# A minibinder against a bacterial VRR-NUC domain

The target is a bacterial VRR-NUC domain-containing protein, and the binder has 86 residues. Both the structures and the binding effects described here are computed, not measured.

Target sequence: MTEQKIQKRILRFLKDIGAYPAKIVTGNRAGIPDILACVNGRFVAIEVKVPGKEATKLQDLHLQRIKEAGGVAFVAHGADEVREALMKAGLI

Starting binder: MIYYREGKTSKGEMLDLSVKLENEKVYVDTDPAAEEPSWEEFNDSSAALEFVKKKFPNEDVILGGVPVEEFFNLPYEEMVKVFRSQ

The predicted pose of the binder on its target:
Amino acid sequence: MTEQKIQKRILRFLKDIGAYPAKIVTGNRAGIPDILACVNGRFVAIEVKVPGKEATKLQDLHLQRIKEAGGVAFVAHGADEVREALMKAGLI
Amino acid sequence: MIYYREGKTSKGEMLDLSVKLENEKVYVDTDPAAEEPSWEEFNDSSAALEFVKKKFPNEDVILGGVPVEEFFNLPYEEMVKVFRSQ
Repeated sequence: MTEQKIQKRILRFLKDIGAYPAKIVTGNRAGIPDILACVNGRFVAIEVKVPGKEATKLQDLHLQRIKEAGGVAFVAHGADEVREALMKAGLI
Repeated sequence: MIYYREGKTSKGEMLDLSVKLENEKVYVDTDPAAEEPSWEEFNDSSAALEFVKKKFPNEDVILGGVPVEEFFNLPYEEMVKVFRSQ
């Protein structure tokens, strides 16, 4: 399954739970997360990777900085991982 | 409350299959990457199983770590427990 198809499934899941998601196509910084979303009032950022691939060092830095700012940020390989992360954060 | 899982093969490969449980009903979506939701509602677990098997006739379909044949043979409360666990 391609990264693009995984992104589409994650966007659809986020819509289905009533979140406000957006795919980031253009950014002013290298390595910003692929998907940003408002989930129950919280800033959520998701770096999407195909199974077996992980975030680059730059991508990890962005995820960490988002967490430090009070957001929820993580790498996901599918909608199940997004669901799990949101549940652990108490957002669903 | 959302009880949701993506379908996978026994090898862990994602299928174009999502299942959710709500209000003692089973909802199946066989096009989860589509822009708009396409949930099919089932009151009968046997019908839900038939629908999934028709779409994926040559796949070992796993939901929440449980083979789909065993999953849809569970009472609703047991399905919910499967979807709650990791």

The site is mostly helical. The target's N-terminal helix presents basic K5, R9 and R12 near hydrophobic F13 and I17, while a later helix contributes A79, D80 and R83. Each variant changes the current lead, initially the starting binder, and is compared with it.

## Loops facing the basic helix

In D16E + E35D, the original D16 forms salt bridges with target K5 and R9, and E35 with target K15. The predicted effect is weaker binding. No reliable pose emerges. Both charges survive, so side-chain reach may matter.

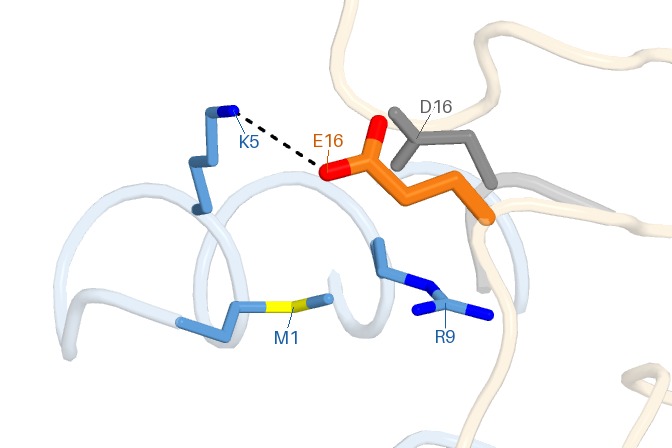
D16E near target M1, K5 and R9, with the old side chain gray, the new one orange and target residues blue. Here and below, any dashes link polar atoms that lie close in one sampled model; the description keeps to bonds found in a majority of the models.

E36S + P37D + S38D alters a loop where E36's backbone hydrogen-bonds to target R12, P37 grazes target R12 and D16, and S38 brushes R12. Basically, this pushes predicted binding downward. The placement is uncertain, and losing proline may loosen the loop.

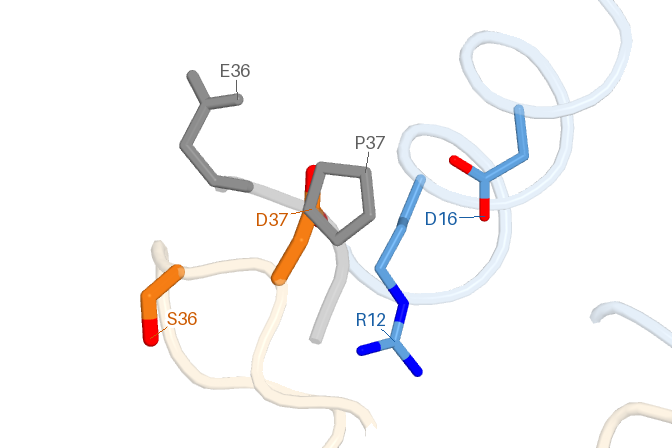
P37D and E36S near target R12 and D16.

## The first strand

R5Q removes a positive charge close to target R83. The computed verdict is destabilizing for binding. Relieving repulsion would ordinarily help, so the contacts do not explain this, and no dependable pose results.

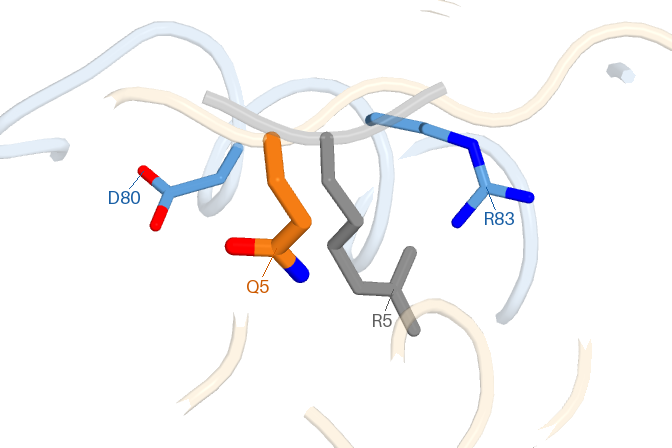
R5Q near target D80 and R83.

Y4T replaces a tyrosine that rests against target F13 and A79 and hydrogen-bonds to R83 through its backbone. The variant is predicted to bind worse. Its position is unresolved, but threonine is probably too small to cover this hydrophobic patch.

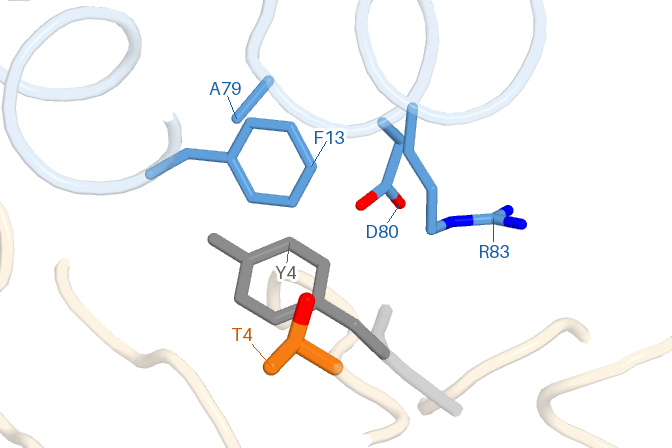
Y4T beside target F13, A79, D80 and R83.

Y4F removes only the hydroxyl from that same ring against target F13 and A79. The predicted effect is much stronger binding, and this becomes the current lead. F4 keeps those contacts and the backbone bond, and also packs against R83. Binder E6 trades packing on target R9 for G78 while keeping its R9 salt bridge. The patch seems to prefer a ring with no polar group to bury.

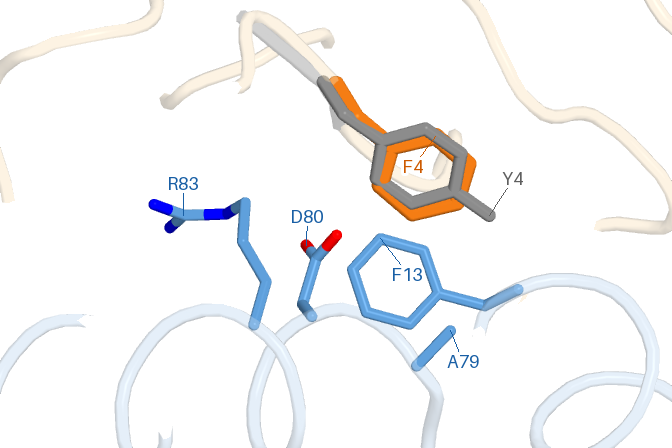
Y4F beside target F13, A79, D80 and R83.

In E6N + A34M, the original E6 pairs with target R9, lies against G78, A79 and D80, and hydrogen-bonds to the last two. A34's backbone bonds to target R12. Together the changes push predicted binding sharply downward, leaving no trustworthy pose. Shorter, neutral asparagine cannot make the salt bridge, though methionine's bulk could also contribute.

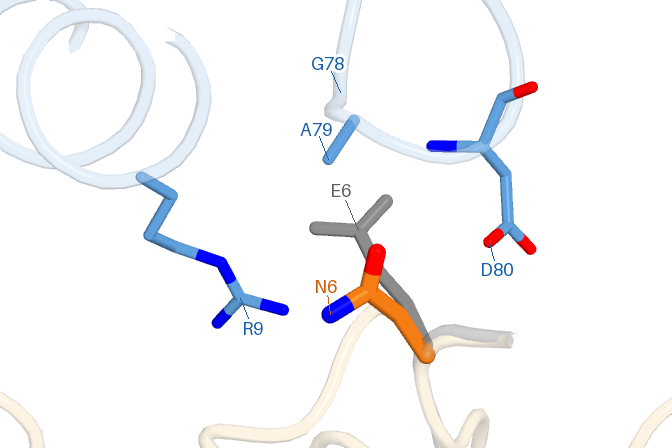
E6N, laid onto the earlier design's pose, near target R9, G78, A79 and D80.

## The loops and the binder's C-terminal end

P32Q + A33G replaces residues that sit against target R9 and K5, respectively. The pair is computed to be strongly destabilizing for binding. No clear arrangement emerges, and both changes add flexibility that may unsettle the loop.

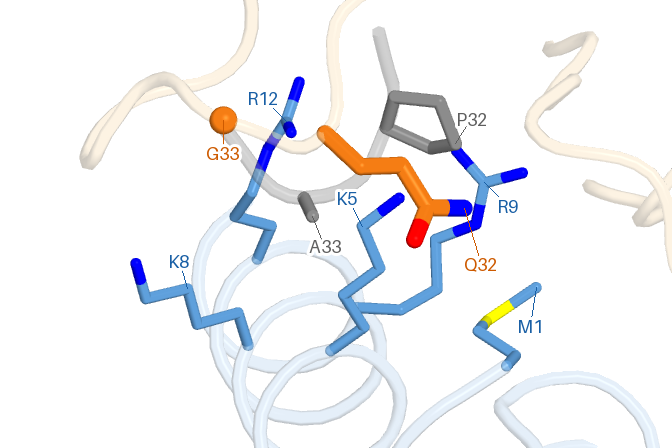
P32Q and A33G near target M1, K5, K8, R9 and R12.

In D31N + E35D + M79Q, D31's backbone bonds to target R12, E35 now only skims R12 and K15, and M79, in the binder's third helix, makes no lasting target contact. The variant is expected to bind far worse. It lacks a convincing pose, and the old contacts point to no single cause.

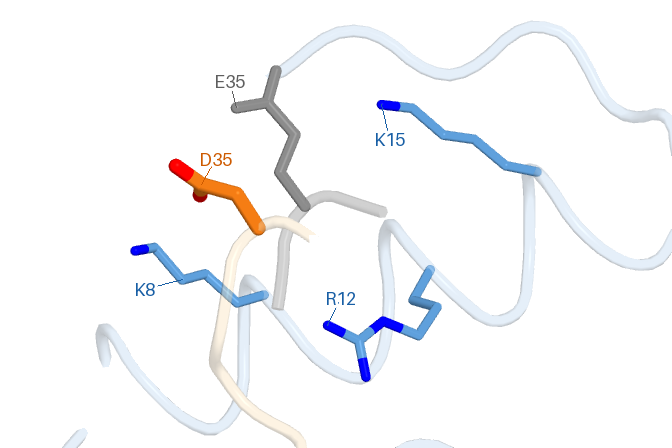
E35D near target K8, R12 and K15.

S18V + Q86N changes a second-strand serine that brushes target R9 and a terminal glutamine with no stable contact in the current lead. The modelled effect is weaker binding. V18 still brushes R9 and N86 gains a backbone bond to target R83, but binder D16 loses its R9 salt bridge and D31 its R12 bond. Those losses plausibly outweigh the gain.

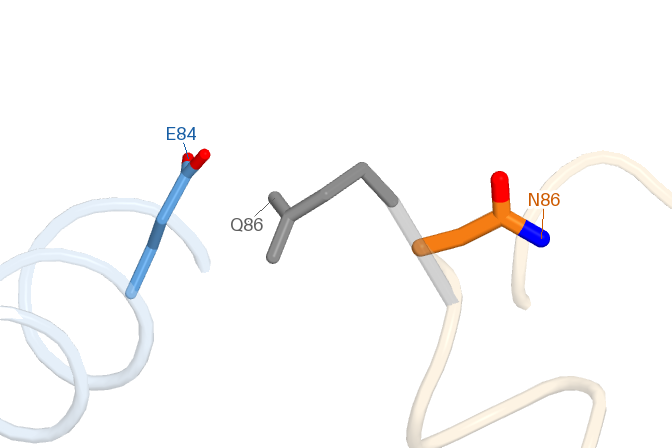
Q86N near target E84.

D16I + P37F replaces the aspartate bridging target K5 and R9, and the proline grazing target R12 and D16. This drives predicted binding steeply downward. The pose is uncertain, but isoleucine cannot balance either positive charge, and phenylalanine may fit the loop poorly.

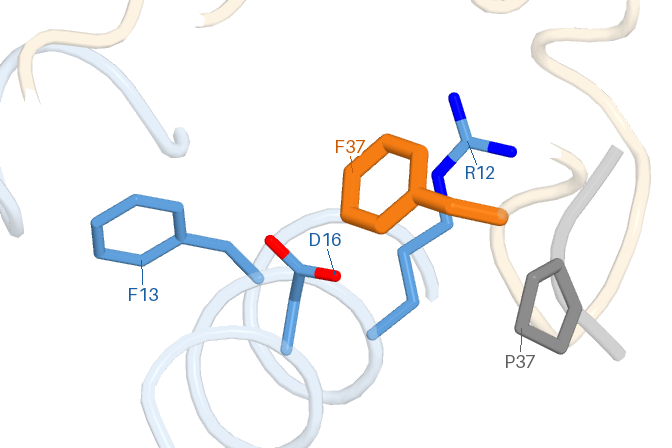
P37F near target R12, F13 and D16.

In T9S + M14L + D31N, T9 has no persistent target contact, M14 touches target M1 and I6, and D31's backbone bonds to R12. The computed verdict is stabilizing for binding, making this the current lead. S9 still has no steady contact, L14 touches only M1, and N31 keeps the bond. The contacts do not explain the gain, but D31N is evidently tolerable here, despite appearing in an earlier variant predicted to bind far worse.

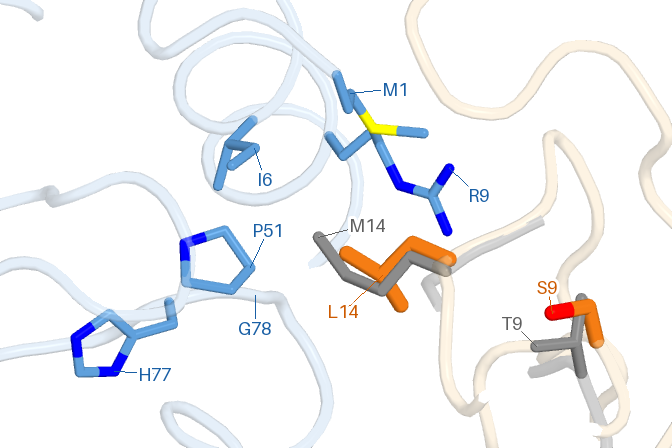
M14L and T9S near target M1, I6, R9, P51, H77 and G78.

## Strands and loops across the site

F4D + R5A + L14P replaces the ring against target F13, A79 and R83, the arginine near R83, and the leucine on M1. The variant is predicted to bind much worse, with no reliable placement. A charge on the hydrophobic patch is a plausible cause, though the other changes may share the blame.

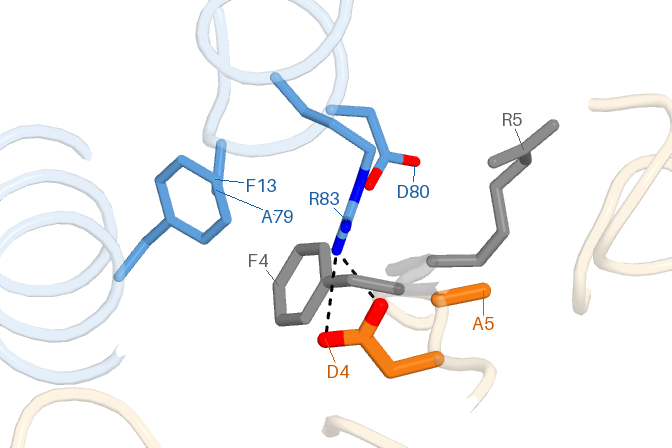
F4D and R5A beside target F13, A79, D80 and R83.

In S18T + A34G, S18 lightly touches target R9 and A34's backbone bonds to target R12. The predicted effect is stronger binding, and both changes enter the current lead. The contacts at both positions stay the same. Threonine may suit the strand, or glycine may ease the loop's turn, but their effects cannot be separated.

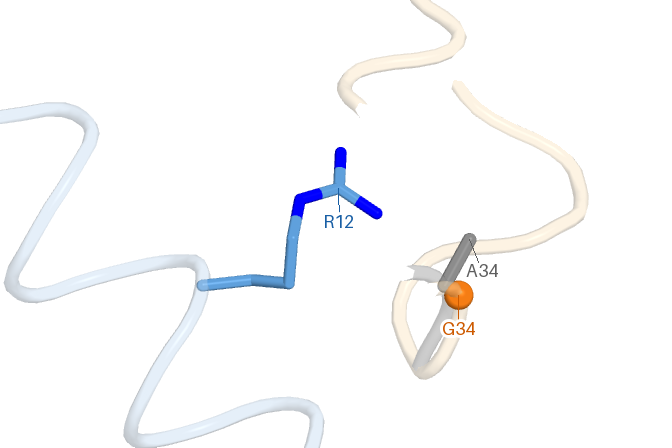
A34G beside target R12.

D16S + P37D removes the aspartate paired with target K5 and R9, and the proline skimming R12. Predicted binding drops sharply. D37 gains a salt bridge to R12, but S16 only brushes R9 and binder E36 loses its backbone bond to R12. One new ion pair apparently cannot repay these losses.

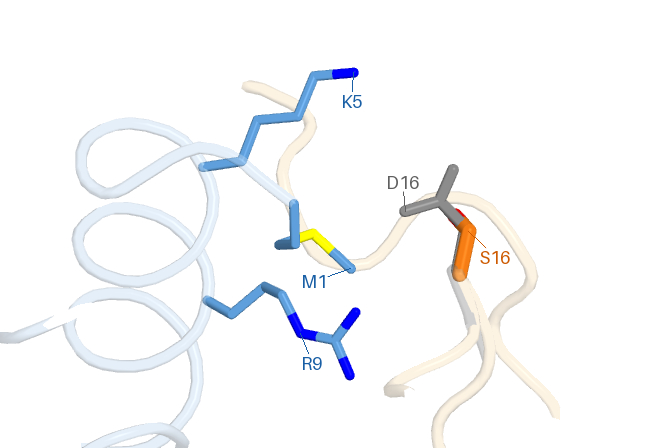
D16S near target M1, K5 and R9.

In F4H + R5E + P32A, F4 lies against target F13, A79 and R83, and R5 is near R83. P32 rests on target R9 and bonds to R12 through its backbone. The combination is computed to be strongly destabilizing for binding, and yields no dependable pose. Histidine's polarity or the loss of proline's rigidity may override any attraction between E5 and R83.

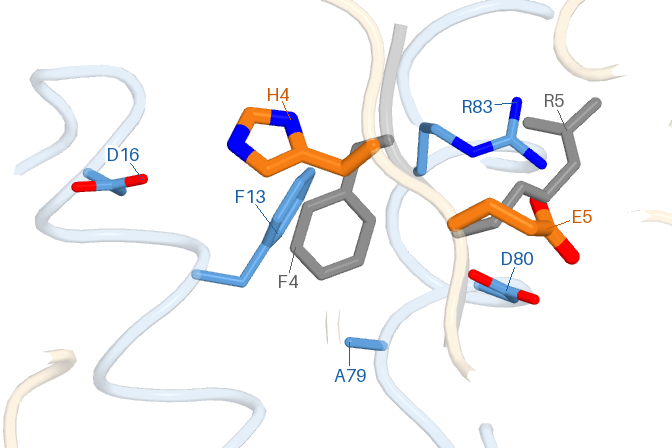
F4H and R5E, laid onto the earlier design's pose, near target F13, D16, A79, D80 and R83.

D29K + P37A replaces a third-strand aspartate that forms a salt bridge with target R12, and the proline grazing that arginine. The variant is expected to bind far worse. Its placement is unresolved, but lysine probably turns attraction into repulsion, and the proline's loss may add to the cost.

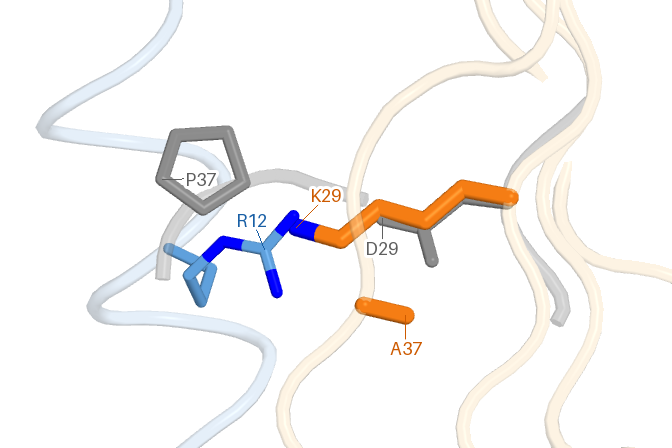
D29K and P37A, laid onto the earlier design's pose, near target R12.

## The whole interface

The best design carries Y4F + T9S + M14L + S18T + D31N + A34G. Its interface is confidently modelled, and its predicted binding is far stronger than the starting binder's.

Final binder: MIYFREGKSSKGELLDLTVKLENEKVYVDTNPAGEEPSWEEFNDSSAALEFVKKKFPNEDVILGGVPVEEFFNLPYEEMVKVFRSQ

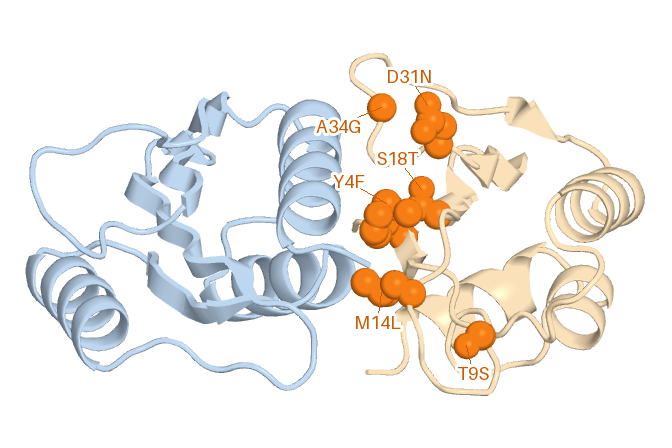
The final complex, with the target pale blue, the binder pale orange and side chains that differ from the start as orange spheres.

## What the target wants

The predictions favor a nonpolar aromatic ring at binder position 4, against target F13, A79 and R83. This is the only gain traced to a single change. Nearby, binder I2 covers target F13, I17 and I92. R5 is preferred to glutamine despite its like-charged neighbor.

The basic helix appears to want well-placed acids: binder E6 for target R9, D16 for K5 and R9, and D29 for R12. Target R12 also bonds to the backbone at binder positions 31, 32, 34 and 36, so loop shape probably matters, with small residues favored at 34.

The predictions argue against small or polar side chains at binder position 4, against replacing those three acids, and against losing P32 or P37. The evidence on the acids and prolines comes entirely from combined changes, so each one's role remains an inference.